Researcher: What is the target, and what are we starting from? I want to be able to place each residue you name.

Modeller: The target is a helix-turn-helix domain-containing protein from Komagataeibacter, possibly one domain of a longer chain. The binder is a nanobody of 113 residues, numbered straight along the chain shown.

Target sequence: MDIKPIRNDDDLDAAIAEVGRLMELNPERGSPDGDRLEVMADLVAAYEARHYPIGLPDPIDAILYRLEEKGMSRSQLCAEAGIAQSRLSDVLNRKRGLSMGMVRSFSRVLGLPADTLVQEYPVAAE

Starting binder sequence: QVQLQESGGGLVQPGGSLRLSCAASGTGARLRVAGWYRQAPGKERELVASITSLSTTKYAESVEGRFTISRDNVKNTLYLQMNSLKPEDTAMYYCRDNRGFSWGQGTQVTVSS

Predicted complex (target, then binder):
């Protein structure tokens, strides 16, 4: 397959299939197939970034995921972070944004990167 | 430069389970297109499972239904959950991303009674 721009989702699907095929060949880095894998994967990533943005996880989703992964209750998070349960509930339900104090506490308690927690994310409209 | 480190291998009885981890670190390291490969003694490395896009995973026929590949974007870590392990799954397991960096040391999985 020649290397072409990905213009639509059908092109994307074909490119993903080609990436999968190339991965099965397990090509050496710098070989023709290895170079093709790198380029095709980059084209897929570029299209996905424009049409299906990939970035750091949503901050609220990251918090909820880490609580589940650690088996930590919301009450335990409140106790360890020193915040009221109603404040945590408002934040997790996207009624209020994370404060910088919460960013620091959650980064420490949950081991989440601060750059994930400081992202802008949807909060309820006023 | 991206660095990949595999862990989680070990000795397990047939029918057992293991979960492998592949942590990515280094400048600009984001695991997007990546996979798990394995190499049994005297055999060539083979792709076992891969993530080829945001939502597409693929598995070798020999492990489908038993193994699950996943990615933790927060930890920038690729996982391979291996269930119902068989002696033929015995191999050194390696992770790799689409850039094909040199193979690391891998993590040994041994399935024996």
């Amino acid at each position: 397959m020649d290397i072409k721009p990905i213009r639509n989702d059908d092109d994307l699907d074909a490119a993903i299939a080609e990436v999968g095929r190339l991965m099965e060949l397990n090509p050496e880095r710098g070989s023709p197939d290895g170079d093709r894998l790198e380029v095709m994967a980059d084209l897929v990533a570029a299209y996905e970034a424009r049409h299906y943005p990939i970035g750091l996880p949503d901050p609220i989703d990251a918090i909820l995921y880490r609580l589940e992964e650690k088996g930590m209750s919301r009450s335990q998070l409140c106790a360890e972070a020193g915040i009221a349960q109603s404040r945590l509930s408002d934040v997790l339900n996207r009624k209020r944004g994370l404060s910088m104090g919460m960013v620091r506490s959650f980064s420490r308690v949950l081991g989440l990167p601060a750059d994930t927690l400081v992202q802008e994310y949807p909060v309820a409209a006023e | 430069q991206v660095q990949l480190q595999e862990s989680g291998g070990g000795l397990v009885q047939p029918g057992g389970s293991l979960r492998l981890s592949c942590a990515a670190s280094g400048t600009g390291a984001r695991l997007r297109v990546a996979g798990w490969y394995r190499q049994a003694p005297g055999k060539e490395r083979e792709l076992v499972a891969s993530i080829t896009s945001l939502s597409t995973t693929k598995y070798a026929e020999s492990v489908e239904g038993r193994f699950t590949i996943s990615r933790d974007n927060v930890k920038n870590t690729l996982y391979l959950q291996m269930n119902s392990l068989k002696p033929e799954d015995t191999a050194m397991y390696y992770c790799r991303d689409n850039r094909g960096f040199s193979w690391g040391q891998g993590t040994q999985v041994t399935v024996s009674s």

CDR1 includes positions 30 to 35, CDR2 positions 50 to 58, and CDR3 positions 96 to 101. The starting design has no reliably predicted placement on the target, so I can't say which residues touch what. Structures and outcomes alike are computed: each verdict on binding rests on a score from a modelled interface, not on a measurement.

Researcher: Then the starting design is the baseline. Take R30K, in CDR1. Should I expect it to boost binding?

Modeller: No, expect no predicted change, so the baseline stays. Neither version has a trustworthy pose, so no contact explains the result. Lysine keeps arginine's positive charge, which may be why little shifts.

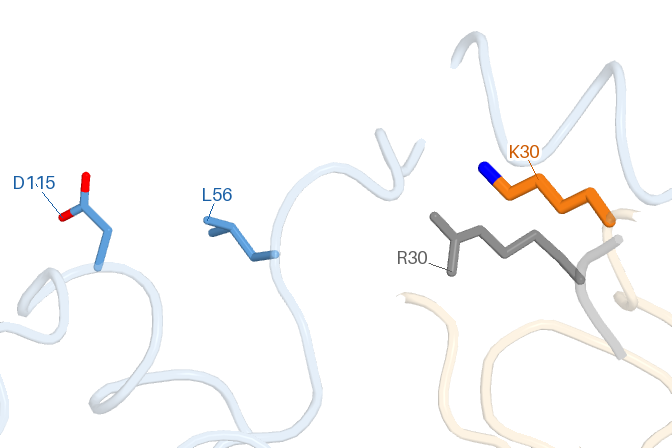
R30K in close-up, with the old side chain gray, the new one orange, and target residues L56 and D115 blue. These views use one predicted model apiece and draw its polar contacts as dashes; the text goes by what most predictions agree on, which may be fewer bonds.

Researcher: Now CDR3, with R99Y and F101Y together. After both mutations, how well does this binder bind?

Modeller: Probably about as well as before, by the prediction. The baseline is unchanged. One mutation swaps a positive charge for an aromatic ring, and the other adds a hydroxyl to a ring. With no dependable pose on either side, the contacts can't say why the pair comes out neutral.

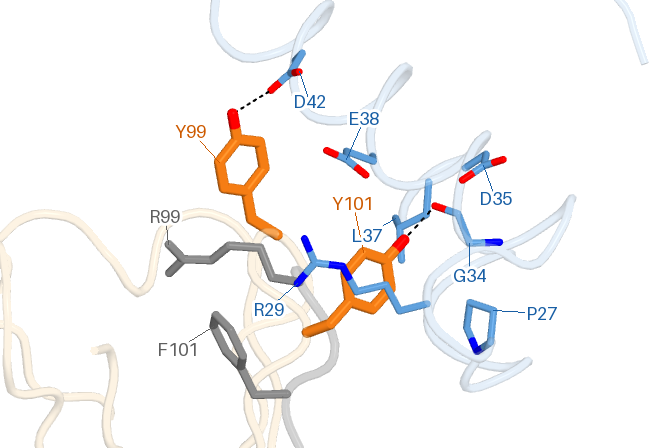
R99Y and F101Y, with target residues P27, R29, G34, D35, L37, E38 and D42.

Researcher: Give a verdict on R30S with T56I, one in CDR1 and one in CDR2: tighter, looser, or same binding?

Modeller: Looser, as predicted, so neither mutation is kept. R30S removes a positive charge and T56I trades a polar side chain for a greasy one. The interface is still unresolved, and the pair can't show which mutation does the harm.

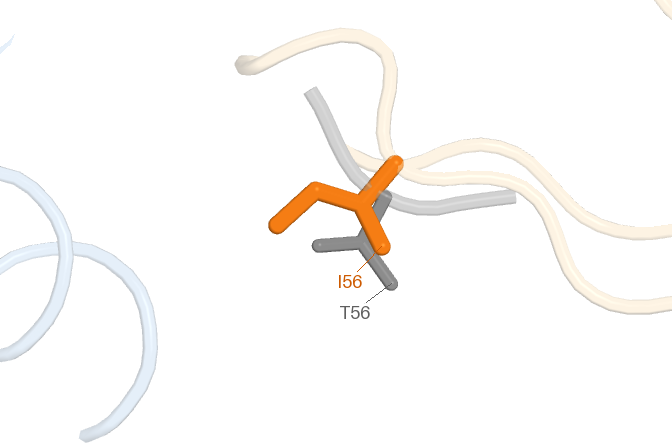
T56I, with no target residue close enough to be drawn.

Researcher: Consider S53F with K58Q, both in CDR2. Do they raise, lower, or preserve binding to the target?

Modeller: They are predicted to lower it, and the baseline holds. S53F puts a large ring where a small polar side chain was, while K58Q removes a positive charge. Either could be at fault, and no contacts are resolved well enough to choose.

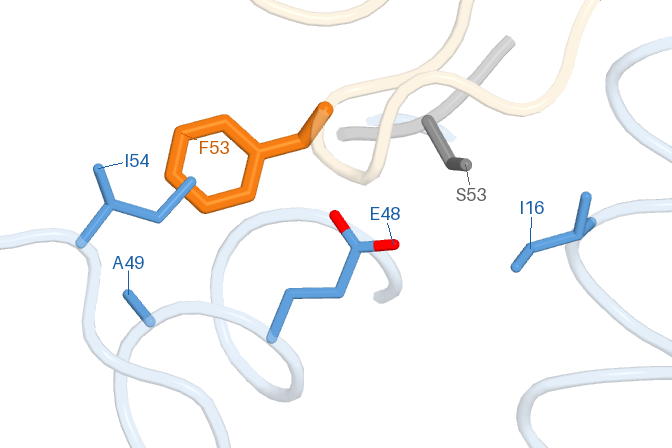
S53F, with target residues I16, E48, A49 and I54.

Researcher: Which direction does the affinity for the target move with T56I and K58N, also in CDR2?

Modeller: Downward, by the prediction, so this design is dropped too. T56I appears in a second losing pair, and K58 again loses its charge, but each time the mutation has a partner. That is grounds for suspicion, not proof, and the missing pose adds nothing.

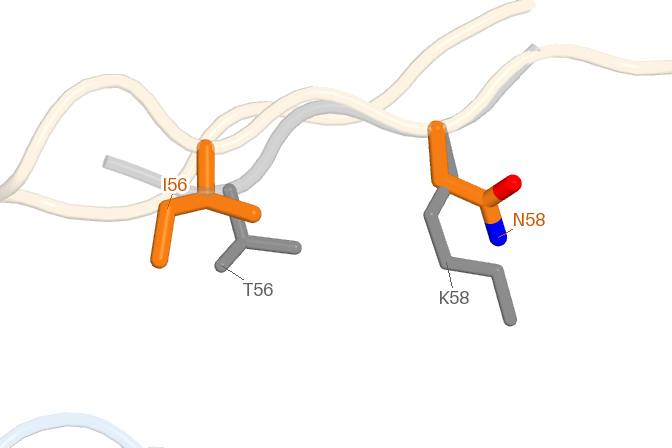
K58N and T56I, with no target residue close enough to be drawn.

Researcher: Back to CDR3. Should I expect R96Y with G100Y to boost binding?

Modeller: No, expect a predicted decline, and no change of baseline. Two bulky rings enter the loop, one replacing a charged side chain and the other replacing no side chain at all. The added bulk may be hard to fit, but the contacts are unresolved and the two effects can't be separated.

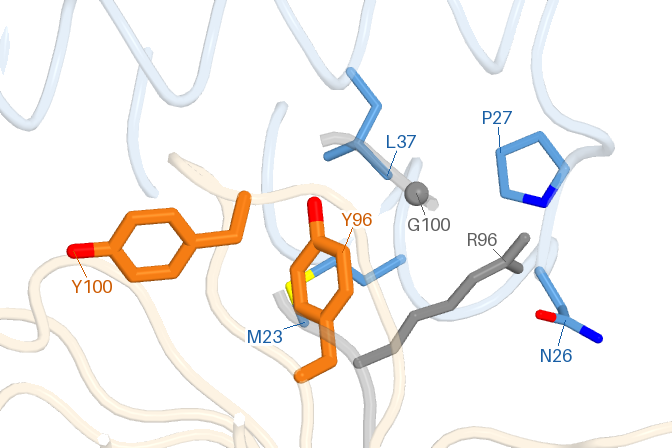
R96Y and G100Y, with target residues M23, N26, P27 and L37.

Researcher: After R99T alone, in CDR3, how well does this binder bind?

Modeller: Probably about as well as before, so the baseline remains. A long, charged side chain becomes a short, neutral one without a predicted cost. Since the starting design has no settled pose, R99 may simply have no established role to lose here.

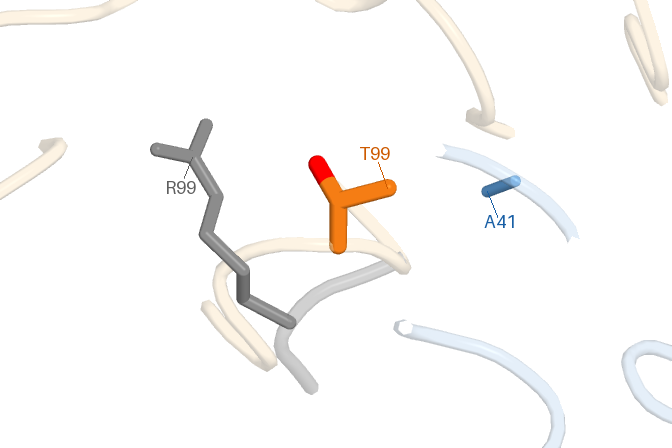
R99T, with target residue A41.

Researcher: Give a verdict on L54M, in CDR2: tighter, looser, or same binding?

Modeller: Same, by the prediction, and L54 stays. Leucine and methionine are both hydrophobic and similar in size, which may be why the swap is neutral. There is no reliable pose to check that against.

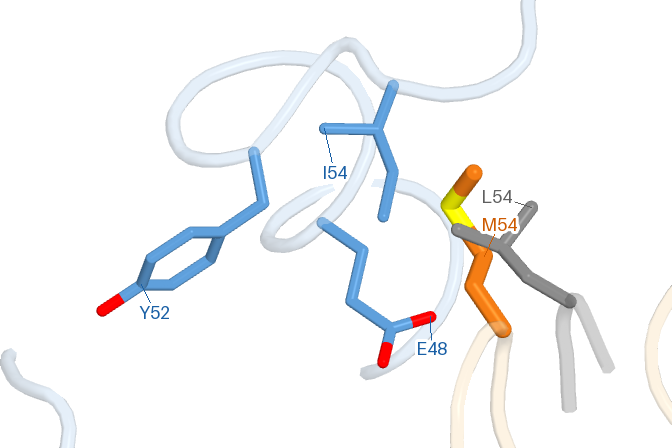
L54M, with target residues E48, Y52 and I54.

Researcher: Consider R32Y in CDR1 with T52V in CDR2. Do they raise, lower, or preserve binding to the target?

Modeller: They are predicted to raise it, and this design becomes the baseline. The model now resolves contacts at both positions. Y32 lies against A45, E48 and I54 of the target and hydrogen-bonds to E48. V52 sits against I16, V19 and G20. Valine's greasy side chain plausibly suits that largely nonpolar patch better than threonine's, but the mutations come as a pair, so neither earns the credit alone.

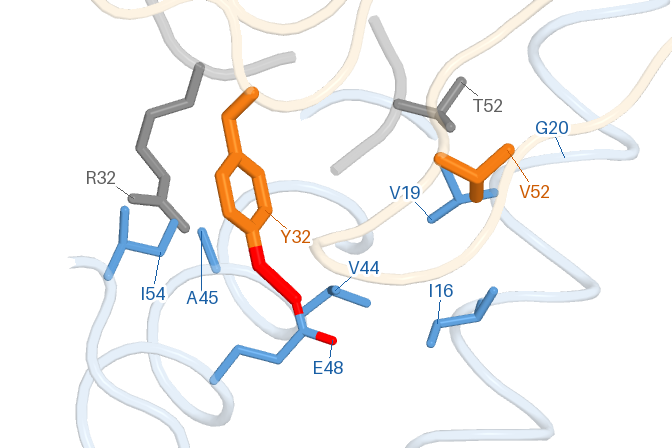
T52V and R32Y, with target residues I16, V19, G20, V44, A45, E48 and I54.

Researcher: With Y32 and V52 in place, which direction does the affinity for the target move with G100E, in CDR3?

Modeller: Upward, and by a large predicted margin, so E100 joins the baseline. The binder's backbone at position 100 hydrogen-bonds to the target's R29 both before and after, so that bond can't explain the gain. A likely contributor is the new negative charge near positive R29, though no salt bridge is modelled. Elsewhere, Y32 moves its hydrogen bond from E48 to D42 and no longer lies against E48, while S53 and S55 each gain a hydrogen bond to E48. L54 loses its contact with Y52.

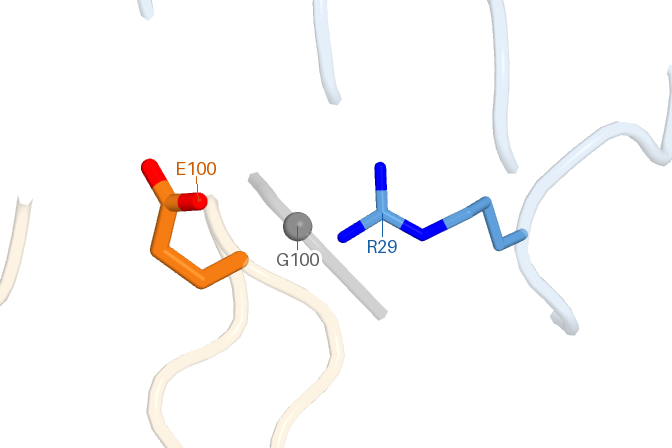
G100E, with target residue R29.

Researcher: S53 now has a partner in E48. Should I expect S53H to boost binding?

Modeller: No, expect a predicted decline, and S53 stays. H53 keeps both the contact with I16 and the hydrogen bond to E48, and even adds packing against E48. K58 also gains a salt bridge with E24, and V33 reaches V19. Against that, Y32 loses its hydrogen bond to D42 and its contact with A45, and V52 loses G20. The larger histidine may disturb its neighbours more than its own contacts repay.

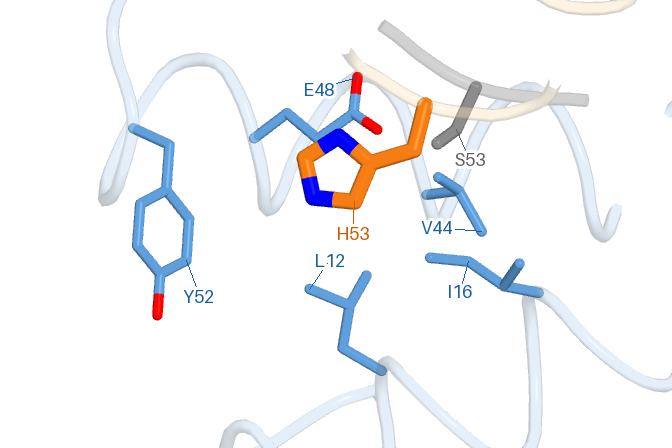
S53H, with target residues L12, I16, V44, E48 and Y52.

Researcher: Back to position 100. After E100D, which keeps the charge, how well does this binder bind?

Modeller: Probably less well than before, so E100 stays. The backbone hydrogen bond to R29 survives. Y32 returns from D42 to E48, S55 loses its bond to E48, and F101 gains packing on L37. Aspartate is one carbon shorter than glutamate, so reach may matter here as well as charge.

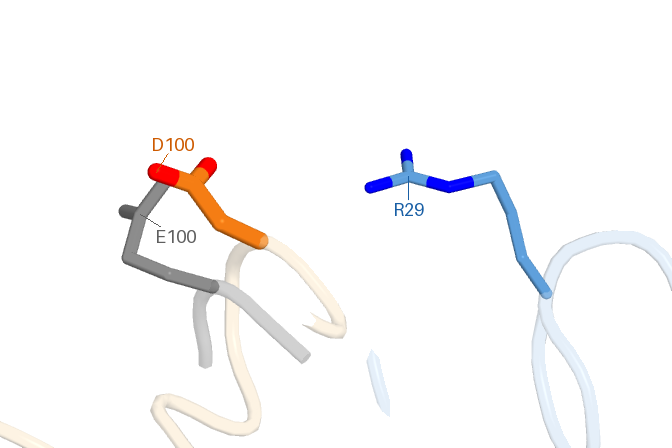
E100D, with target residue R29.

Researcher: And E100Y, which gives up the charge for a ring? Give a verdict: tighter, looser, or same binding?

Modeller: Looser, by a wide predicted margin, and the baseline keeps E100. Y100 makes only slight contact with R29, and the backbone hydrogen bond is gone. R99 no longer rests on E38, S55 loses E48, and Y32 swaps D42 for E48. L54 does regain Y52. Tyrosine has no negative charge to offer R29, which probably contributes.

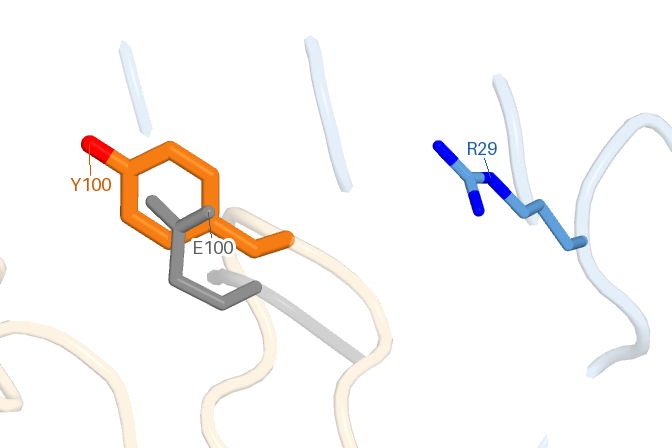
E100Y, with target residue R29.

Researcher: Consider S53G, which strips the side chain from that CDR2 position. Does it raise, lower, or preserve binding to the target?

Modeller: It is predicted to raise it, so G53 enters the baseline. This happens despite visible losses: serine's contact with I16 and its hydrogen bond to E48 both go, leaving G53 only lightly touching V44 and E48. S55 also loses its bond to E48, and V52 loses G20. In exchange, Y32 packs against V44 and bonds to E48 instead of D42, and V33 meets V19. Having less bulk at 53 may let the neighbouring loops settle better.

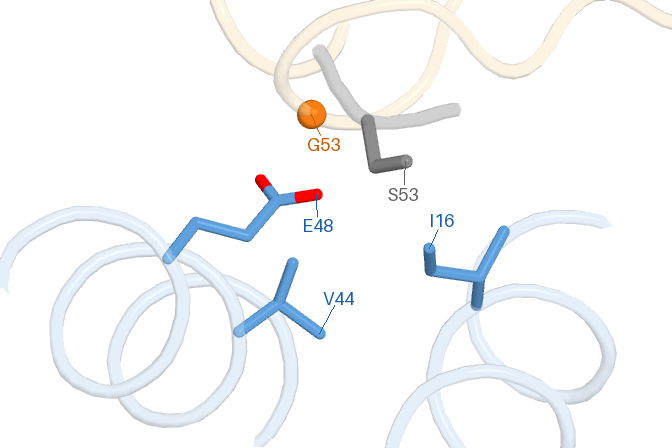
S53G, with target residues I16, V44 and E48.

Researcher: N98 in CDR3 rests on the target's M23. Which direction does the affinity for the target move with N98G?

Modeller: Downward, and steeply, by the prediction, so N98 stays. G98 leaves M23 and only grazes L37 and E38. The damage spreads: R99 loses its salt bridge with E38, and position 100 loses its backbone hydrogen bond to R29. Losing asparagine's polar side chain may unsettle this part of the loop.

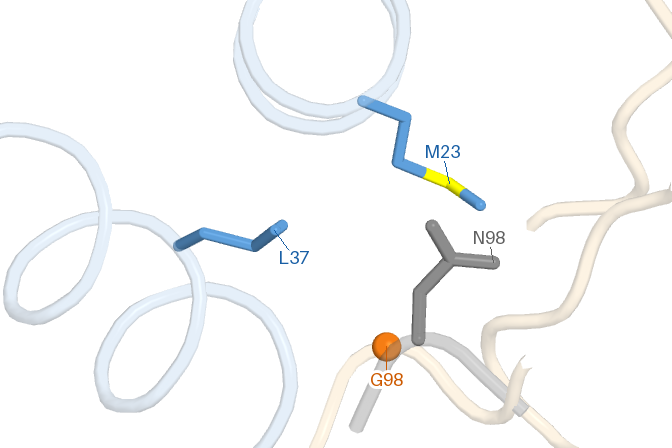
N98G, with target residues M23 and L37.

Researcher: Should I expect G35L in CDR1 with G53A in CDR2 to boost binding?

Modeller: No, expect a sharp predicted decline, with the baseline unchanged. Before the mutations, G35 lightly touches M23 and G53 lightly touches V44 and E48. Afterwards the model no longer places the binder reliably. Leucine is far bulkier than glycine, so crowding at 35 is a plausible cause, but the pair doesn't isolate it from G53A.

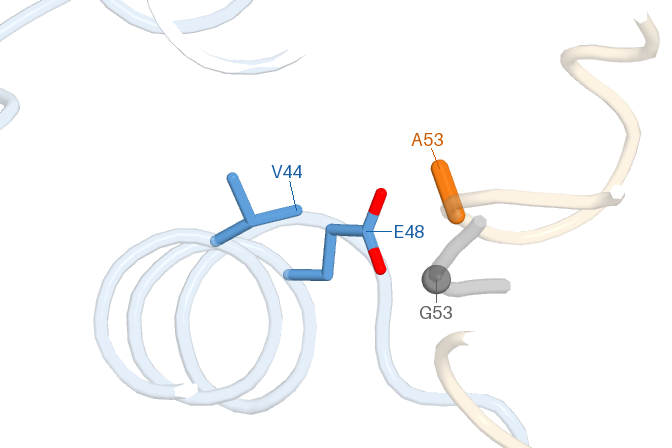
G53A, with target residues V44 and E48.

Researcher: After R30N with V33F, both in CDR1, how well does this binder bind?

Modeller: Probably about as well as before, so R30 and V33 remain. R30 has only a slight contact with A45, and N30 has none that lasts. F33 keeps V19 and A41, gives up M23, and adds V44 and A45. R96 gains a hydrogen bond to P27's backbone, K58 packs against G20 and F101 against L37. But K58 loses its salt bridge with E24, S50 loses M23, and Y32 loses V44. Gains and losses seem to cancel.

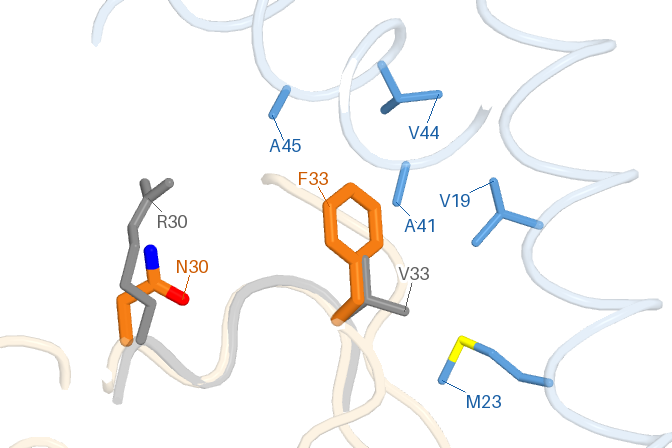
V33F and R30N, with target residues V19, M23, A41, V44 and A45.

Researcher: Give a verdict on N98P: tighter, looser, or same binding?

Modeller: Looser, again by a large predicted margin, so N98 is kept. P98 holds on to M23 and even adds L37, while R99 gains A41 and Y32 gains A49. Yet Y32 loses V44 and its hydrogen bond to E48, and V33 loses V19. Like glycine, proline lacks asparagine's polar amide, and its rigid ring may also constrain the loop.

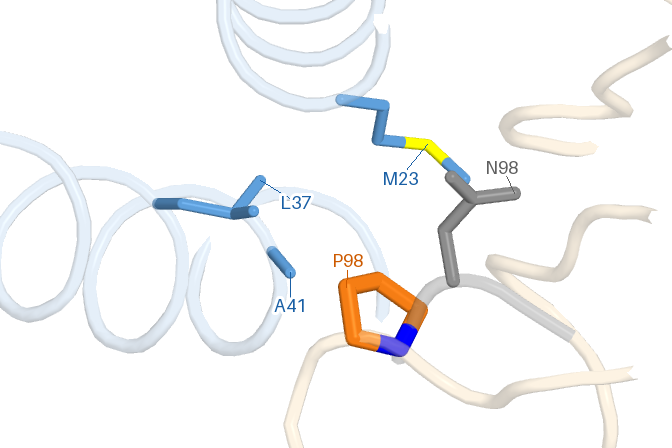
N98P, with target residues M23, L37 and A41.

Researcher: So which design stands as the overall best, and how does it sit?

Modeller: The best is the baseline carrying R32Y, T52V, G100E and S53G, predicted to bind far better than the starting design. Its modelled interface is moderately confident.

Best binder sequence: QVQLQESGGGLVQPGGSLRLSCAASGTGARLYVAGWYRQAPGKERELVASIVGLSTTKYAESVEGRFTISRDNVKNTLYLQMNSLKPEDTAMYYCRDNREFSWGQGTQVTVSS

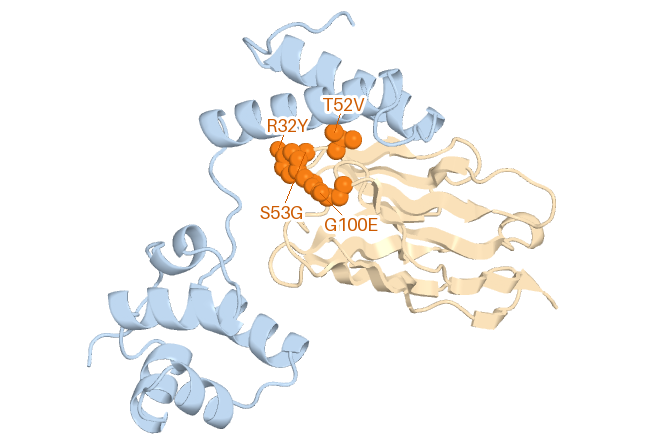
The whole final complex, with the target pale blue, the binder pale orange, and the side chains that differ from the start shown as orange spheres.

Researcher: What does this target want from a binder?

Modeller: The predictions favor a binder that matches two features of the target's helices. The first is a nonpolar patch around I16, V19, M23, A41, V44 and A45. V33 and V52 cover much of it with compact greasy side chains. Phenylalanine also seems tolerable at 33, though it was tried only alongside R30N.

The second is a set of acidic residues. Y32 hydrogen-bonds to E48 while its ring packs on V44 and A45, K58 forms a salt bridge with E24, and R99 forms salt bridges with E38 and D42. Keeping positive charge at 58 and 99 therefore looks sensible, but with doubt. K58 lost its charge only in pairs, and the neutral R99 swaps came before there was a reliable pose.

In CDR3, the clearest preference is glutamate at 100, near R29: glycine, aspartate and tyrosine all come out worse in single swaps. Position 98 favors asparagine, since glycine and proline both cost a great deal.

Position 53 favors glycine. Serine and histidine are each predicted weaker, despite making more contacts of their own, so a contact gained at one residue doesn't guarantee a better design. Avoid bulk there, and be wary of it at 35. T56I is also best avoided, though it was never tested alone. Position 30 looks forgiving: lysine is neutral, and so is asparagine alongside V33F, while serine appears only in a losing pair.